# Tuning a nanobody against a rhodanese-like protein

The target is a rhodanese-like domain-containing protein from Thermoprotei: MLIFYPLDLNNIWCYIMSSYIELWDAREVLDLISKGALIIDVRLEAAYAKEHIPGAINIPLKNLEERIEELPRDKPIIVYCTNVDCETSHMAALKLASLGFKNIYRFRPGVKGWEAQGQPVEKSL

The starting binder is a nanobody (VHH): QVQLVESGGALVQPGGSLRLSCAASGFTVRLYVMRWYRQAPGKEREWVAGMVPGTGTTSYEDSVKGRFTISRDDARNTVYLQMNSLKPEDTAVYYCNVLKGREYWGQGTQVTVSS

The two are predicted to dock like this:
């Protein structure tokens, strides 16, 4: 993701890549959580209730901005959704960056990749 | 209902040791990431140590590495923080924390390191 820093004089643009860092390995997720990170499932409540990464907080993308005060600014935030094809977590990470969060991670494989990597899932039903 | 109760905080001299306990109820500590935080007077709460579920791999904030050890007793559903070689800068209220749909915190236990 490109972040624009428009310099008003001489129209010089500085492009800084990476609004967030992609994670692919569940062990990296666990390591970050052990160090204080929060993990956010950005799917709808019904999907979260059926299965989610243990410990995950459910904040659907559509509610993210209205619930932003629930999230600390000084901790790493990991977002995920269903699988590698799910763009919802990409959009959530971009939304968090636009709201001023600086330490954002996206677990690209989602809950399905988490499970495929041999990790347990939790239900809320 | 999730509940965390810390204990073991005390006044201790520099170089001393303490073991903090966090008795948990309403969930199984082995299944979640368990964390210790501390808050010194006038400062924000800071992360100290964490332990992943299952295997129990541990992580520590740099200033406590080699001095503090987080551990877990699955039979008692309790997490510990063994604190050795204590320094005045370790003075704080220590909190146990779990992430389970939201953050849960205990009430904290006061550790004071002073001559």
């Amino acid at each position: 993701m490109l972040i624009f820093y428009p310099l008003d004089l001489n129209n010089i643009w500085c492009y800084i890549m990476s609004s967030y860092i992609e994670l692919w390995d569940a062990r990296e997720v666990l390591d970050l959580i052990s160090k204080g990170a929060l993990i956010i499932d950005v799917r709808l409540e019904a999907a979260y209730a059926k299965e989610h990464i243990p410990g995950a907080i459910n904040i659907p993308l559509k509610n993210l901005e209205e619930r932003i005060e629930e999230l600390p600014r000084d901790k790493p935030i990991i977002v995920y959704c269903t699988n590698v094809d799910c763009e919802t977590s990409h959009m959530a990470a971009l939304k968090l960056a636009s709201l001023g969060f600086k330490n954002i991670y996206r677990f690209r494989p989602g809950v399905k990749g988490w499970e495929a990597q041999g990790q347990p899932v939790e239900k809320s039903l | 209902q999730v509940q965390l109760v810390e204990s073991g905080g005390a006044l201790v001299q520099p170089g001393g040791s303490l073991r903090l306990s966090c008795a948990a109820s309403g969930f199984t500590v082995r299944l979640y990431v368990m964390r210790w935080y501390r808050q010194a007077p006038g400062k924000e709460r800071e992360w100290v140590a964490g332990m992943v579920p299952g295997t129990g791999t541990t992580s520590y904030e740099d200033s406590v590495k080699g001095r503090f050890t987080i551990s877990r007793d699955d039979a008692r559903n309790t997490v510990y923080l063994q604190m050795n070689s204590l320094k005045p800068e370790d003075t704080a209220v220590y909190y146990c924390n779990v992430l389970k749909g939201r953050e849960y915190w205990g009430q904290g236990t006061q550790v004071t390191v002073s001559s």

The site spans the target's helix around L30 to K35, the loop and strand that follow (G36 to I39), and a loop from P54 to I57, with D74, K75 and E122 adding charge. The nanobody meets the helix with CDR1, CDR2 and framework residue W47, while CDR3 lies across target L38, G55 and I57.

Both chains are numbered sequentially, without an antibody numbering scheme. All structures here are computational predictions, and each outcome is calculated at the modelled interface rather than measured. Each design is made from, and compared with, the best one so far, called the parent.

## 1. R35Y

Binder R35, in CDR1, hydrogen-bonds to the backbone of target I33, G36 and A37 and rests against G36. Replacing it with tyrosine is computed to be strongly unfavorable. No reliable binding pose emerges. Arginine probably suits the carbonyls typically exposed at the end of a helix, which a rigid ring with one hydroxyl cannot engage in the same way.

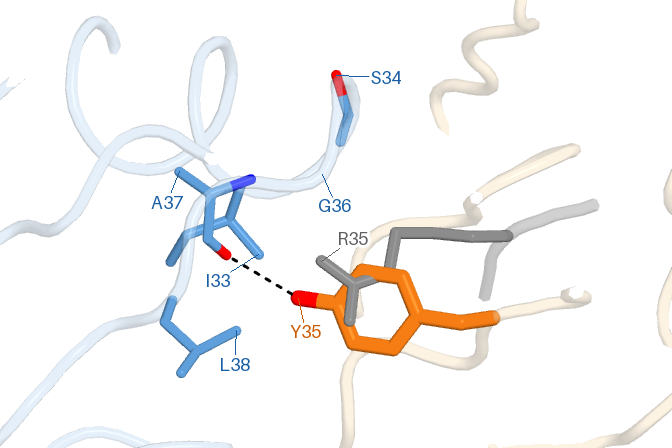
R35Y beside target I33, S34, G36, A37 and L38, with the old side chain gray, the new one orange and the target's residues blue. Dashes in these pictures mark polar contacts in a single prediction; the discussion ignores those that don't recur across predictions.

## 2. K100R

In CDR3, binder K100 only grazes target G55 and E122. The change to arginine is computed to be unfavorable. The complex cannot be modelled with confidence, and since the charge is conserved, these faint contacts do not explain the loss.

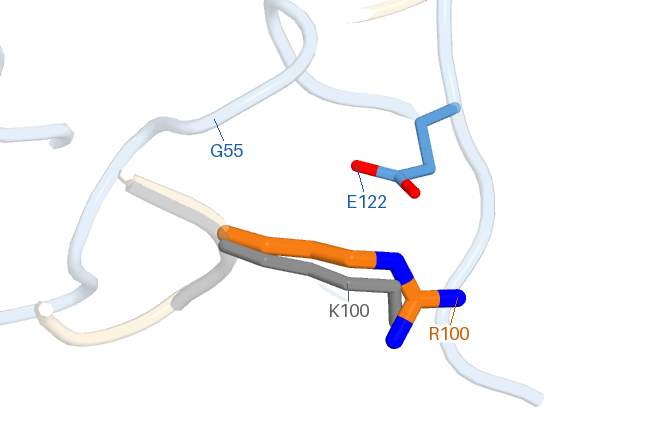
K100R with target G55 and E122.

## 3. L99Y

Binder L99, also in CDR3, nestles against target L38, G55 and I57. Tyrosine here is computed to be highly unfavorable, and the nanobody's placement becomes uncertain. A long aromatic side chain with a polar tip may fit poorly on this compact nonpolar patch.

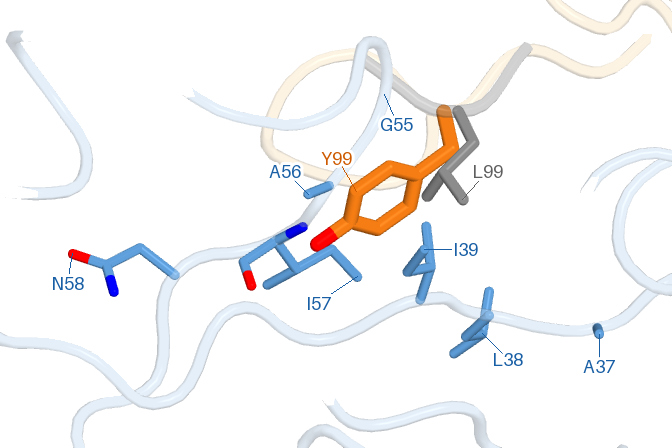
L99Y overlaid on the parent's pose, near target L38, I39, G55 and I57.

## 4. G101V

This mutation puts a branched side chain on CDR3 residue G101, which lightly brushes target Y48, G55, A56 and I57. The effect is computed to be very unfavorable. With no dependable pose, the cause is a guess: the loop may rely on glycine's backbone freedom or on the close approach it allows.

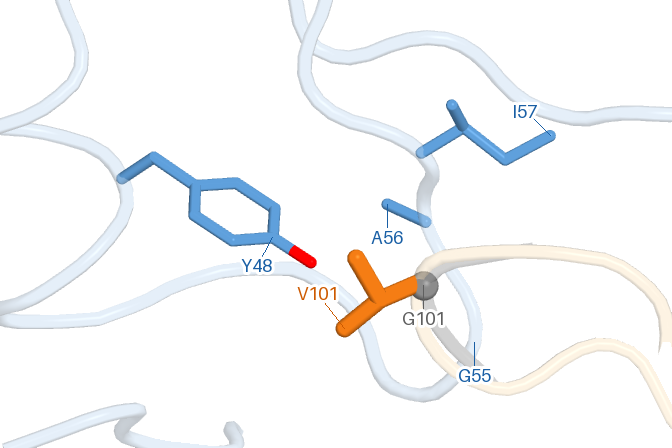
G101V overlaid on the parent's pose, with target Y48, G55, A56 and I57.

## 5. G50N

Binder G50, in CDR2, makes only glancing contact with S34 on the target helix. Asparagine is computed to be strongly unfavorable and leaves the binding mode unresolved. Binder V33, W47 and S59 already gather around target S34, so there may be little room for another side chain.

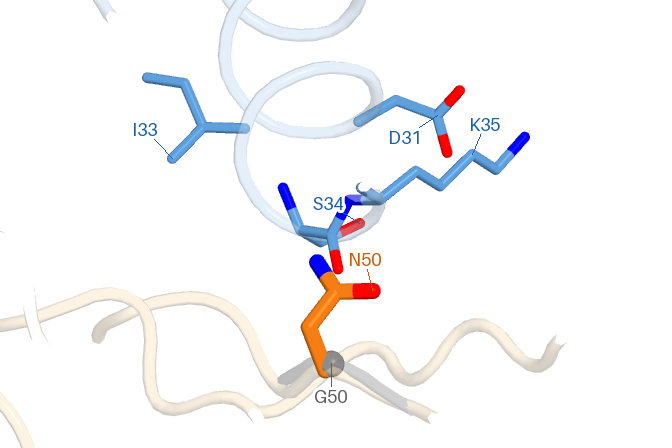
G50N placed on the parent's pose, beside target D31, I33, S34 and K35.

## 6. L99M

Methionine replaces binder L99, keeping a hydrophobic residue at the position that contacts target L38, G55 and I57. The design is computed to be markedly unfavorable, with no trustworthy arrangement of the chains. Together with L99Y, this suggests that the patch needs leucine's branched shape as well as its nonpolar character.

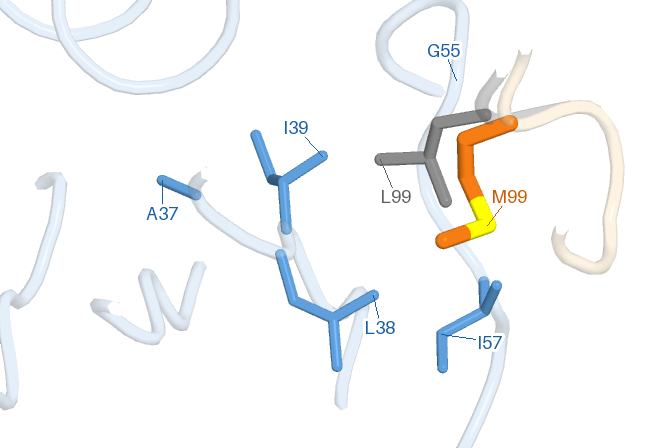
L99M among target A37, L38, I39, G55 and I57.

## 7. R35D

Aspartate reverses the charge of binder R35, the hydrogen-bond partner of the target backbone at I33, G36 and A37. This is computed to be highly unfavorable, and the prediction settles on no convincing complex. A short carboxylate cannot donate hydrogen bonds to carbonyl oxygens and would probably be repelled by them.

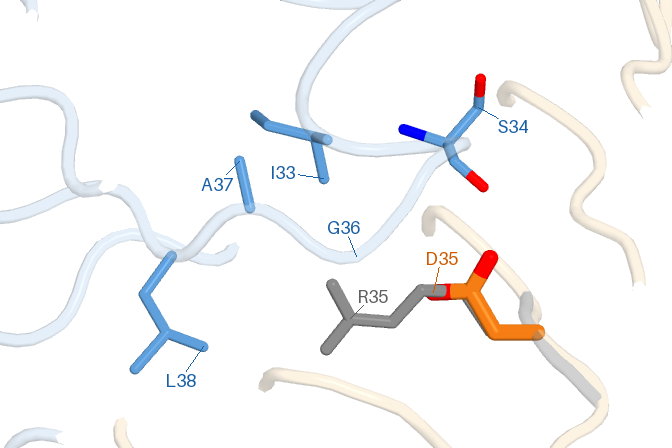
R35D overlaid on the parent's pose, near target I33, S34, G36, A37 and L38.

## 8. G101S

Serine adds a small polar group where binder G101 skims target Y48 and G55 to I57. It is computed to be unfavorable, though less so than valine. The pose is again uncertain. That so small an addition carries a cost points to a preference for glycine itself.

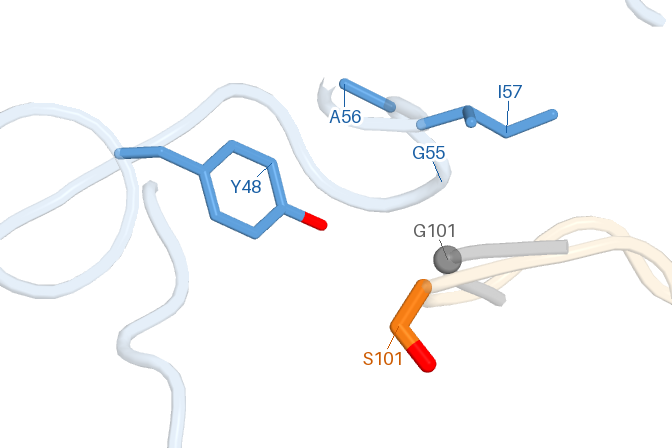
G101S with target Y48, G55, A56 and I57.

## 9. S59G

Binder S59, in CDR2, hydrogen-bonds to target S34 and leans on K35. Trimming it to glycine is computed to be very unfavorable. The variant has no well-defined pose. Removing the hydroxyl probably costs the bond to the helix, and glycine may also loosen the binder's local backbone.

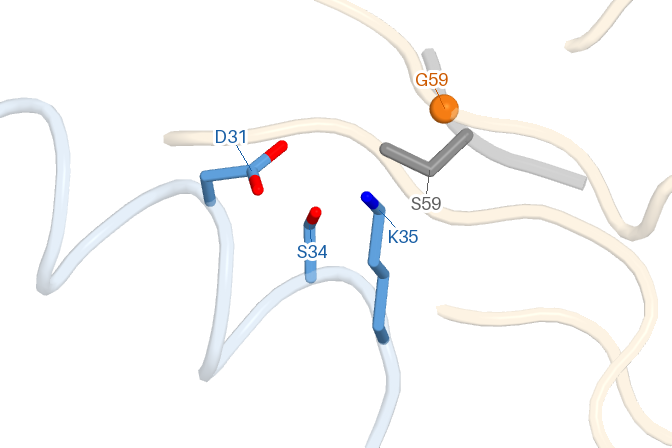
S59G beside target D31, S34 and K35.

## 10. R102L

CDR3 residue R102 has just a marginal contact with target I57. Leucine in its place is computed to be strongly unfavorable, and the nanobody cannot be placed reliably. So light a contact does not account for the result; arginine may instead help the loop keep its shape or its exposure to solvent.

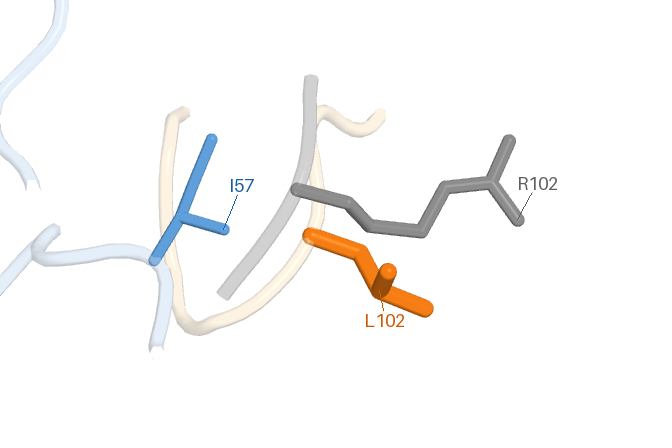
R102L next to target I57.

## 11. R35H

Histidine takes the place of binder R35, which bonds to the main chain of target I33, G36 and A37. The mutation is computed to be highly unfavorable and gives no credible pose. Histidine can donate a hydrogen bond but is short and mostly neutral. The tyrosine, aspartate and histidine results all fit a need for arginine's reach and charged donor group.

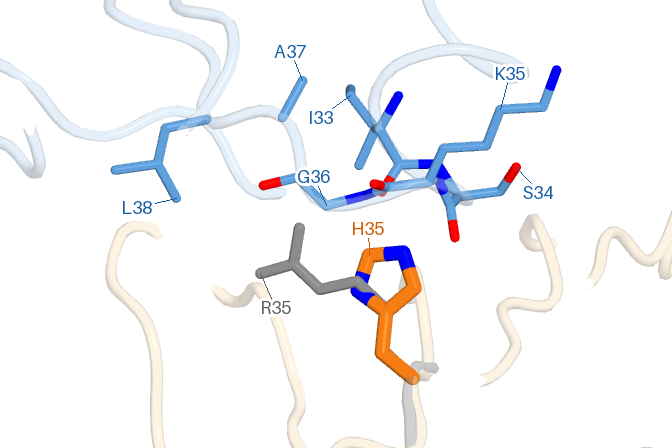
R35H placed on the parent's pose, with target I33 through L38.

## 12. G101Y

An aromatic ring goes onto binder G101, at its light contact with target Y48, G55, A56 and I57. The result is computed to be unfavorable, with the binding geometry left in doubt. Tyrosine costs less than the smaller valine, so bulk alone is not the explanation, and backbone conformation may matter more.

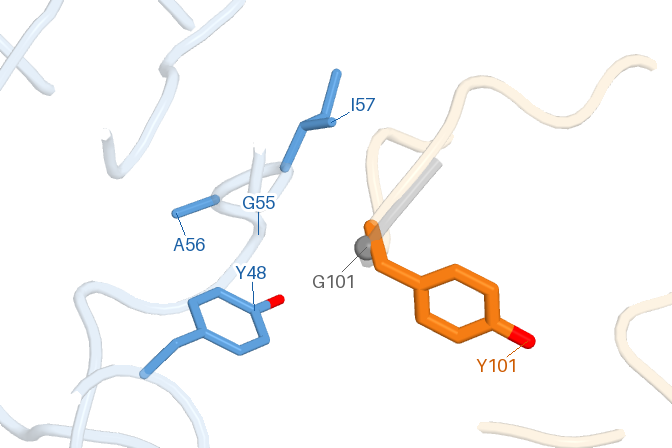
G101Y near target Y48, G55, A56 and I57.

## 13. Y32L

Binder Y32, in CDR1, lies against target E122 and hydrogen-bonds to it. Leucine is computed to be strongly favorable, and this design becomes the parent.

L32 rests on target P54 instead, a good nonpolar match for an aliphatic side chain. In the new parent, target E122 forms a salt bridge with binder K100, which previously only grazed it. Removing the ring may therefore allow both better packing and better charge pairing. Binder R35 also comes close to the like-charged target K75, apparently at a tolerable cost.

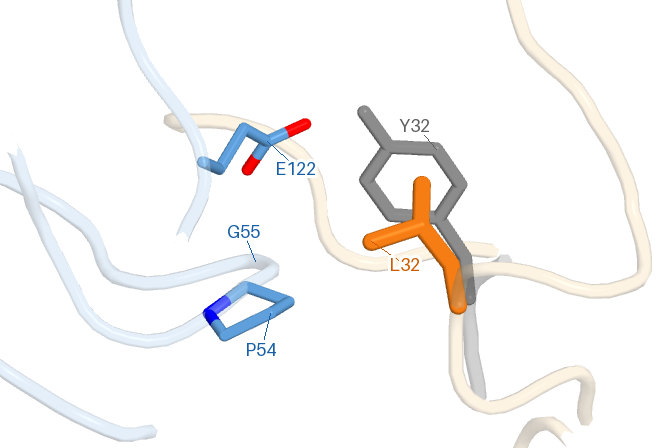
Y32L with target P54, G55 and E122.

## 14. K100R

Arginine is now tried in the Y32L parent, where binder K100 has its salt bridge to target E122. Here the swap is computed to be very unfavorable. R100 also bridges to E122, so the contacts do not explain the difference. Lysine is preferred in both backgrounds, perhaps because its slimmer tip is easier to accommodate.

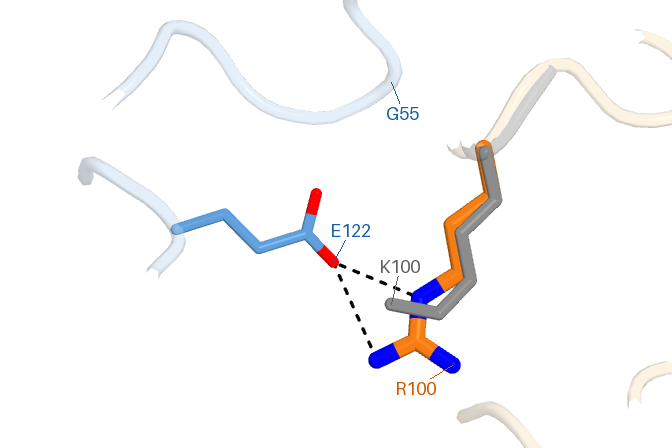
K100R beside target G55 and E122.

## 15. V29F

Binder V29, in CDR1, makes no consistent contact with the target. Phenylalanine is computed to be highly favorable, making Y32L+V29F the parent.

F29 has no consistent target contact either, but the interface shifts elsewhere. Binder L31 now packs against target P120, and binder S59 gains a hydrogen bond to target D31. Binder R35 is no longer close to target K75, while binder P53 loses its contact with target L30. The effect is probably indirect: the ring may pack within the nanobody and reposition CDR1.

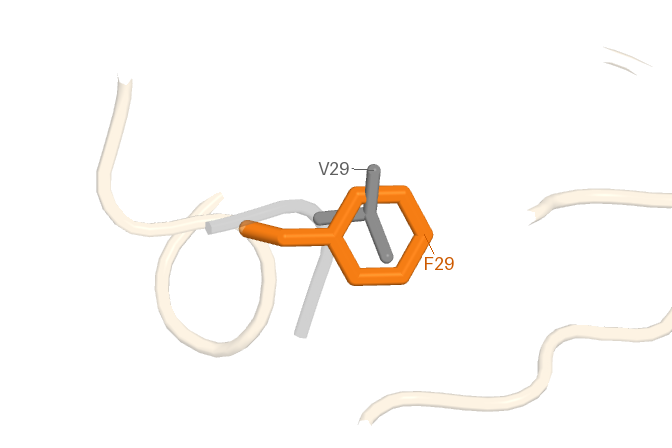
V29F, with no target residue close enough to be drawn.

## 16. G101N

In this parent, binder G101 forms a backbone-to-backbone hydrogen bond with target G55. Changing it to asparagine is computed to be strongly unfavorable.

N101 loses that bond and merely brushes target Y48, A56 and I57. The bond from binder S59 to target D31 also disappears. Binder L31 gains contact with target P54, and binder E44 is no longer near the like-charged target D74, but these changes do not compensate. A side chain here probably disturbs the main-chain approach and shifts the whole nanobody.

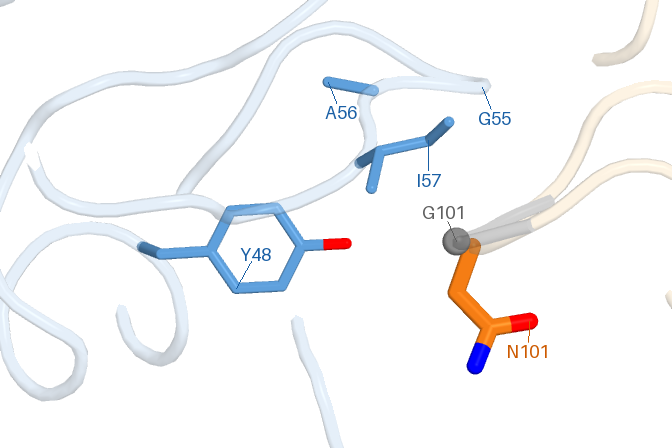
G101N with target Y48, G55, A56 and I57.

## 17. G101R

Arginine brings a long, charged side chain to binder G101, whose backbone pairs with that of target G55. This mutation is computed to be markedly unfavorable, and no reliable complex is predicted. Small, branched, aromatic, amide and charged replacements all lose to glycine, consistent with a loop geometry that needs a position with no side chain.

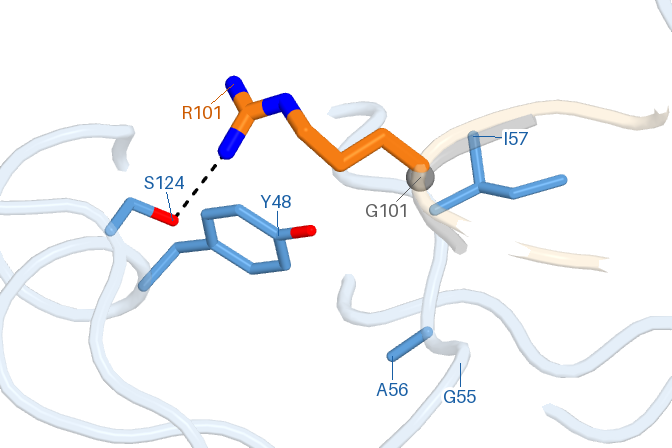
G101R near target Y48, G55, A56, I57 and S124.

## The final design

The best design is V29F+Y32L: QVQLVESGGALVQPGGSLRLSCAASGFTFRLLVMRWYRQAPGKEREWVAGMVPGTGTTSYEDSVKGRFTISRDDARNTVYLQMNSLKPEDTAVYYCNVLKGREYWGQGTQVTVSS

Relative to the start, it is computed to be strongly favorable, and its interface is predicted with confidence.

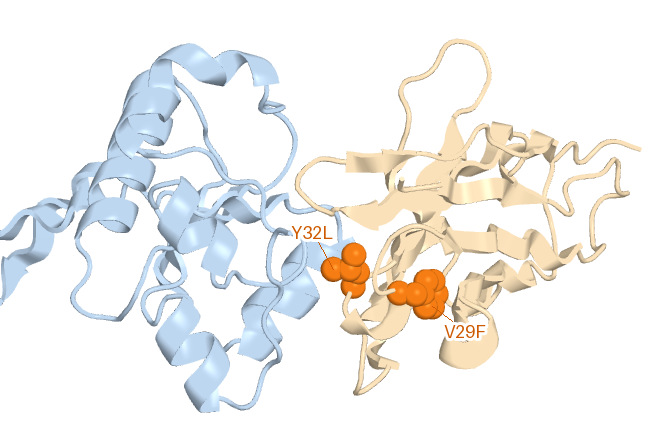
The whole final complex, with the target pale blue, the binder pale orange and the changed side chains, F29 and L32, as orange spheres.

## What this target wants from a binder

At the target helix, the predictions favor arginine at binder position 35 to bond with the backbone of target I33 and A37, serine at 59 to bond with target D31 and S34, and glycine at 50. Binder V33, W47 and V52 also contact this helix, though they remain untested.

In CDR3, they favor leucine at 99 against target L38, G55 and I57, lysine at 100 opposite target E122, and glycine at 101 for the backbone bond to target G55. Arginine is preferred to leucine at 102 for unclear reasons. Binder E103, also untested, forms a salt bridge with target K75.

The predicted gains lie in CDR1, with leucine at 32 against target P54 and phenylalanine at 29, which probably supports the loop. The changes to avoid are adding side chains at binder G50 or G101, removing the polar groups of R35 or S59, and assuming that conservative swaps such as L99M or K100R are harmless.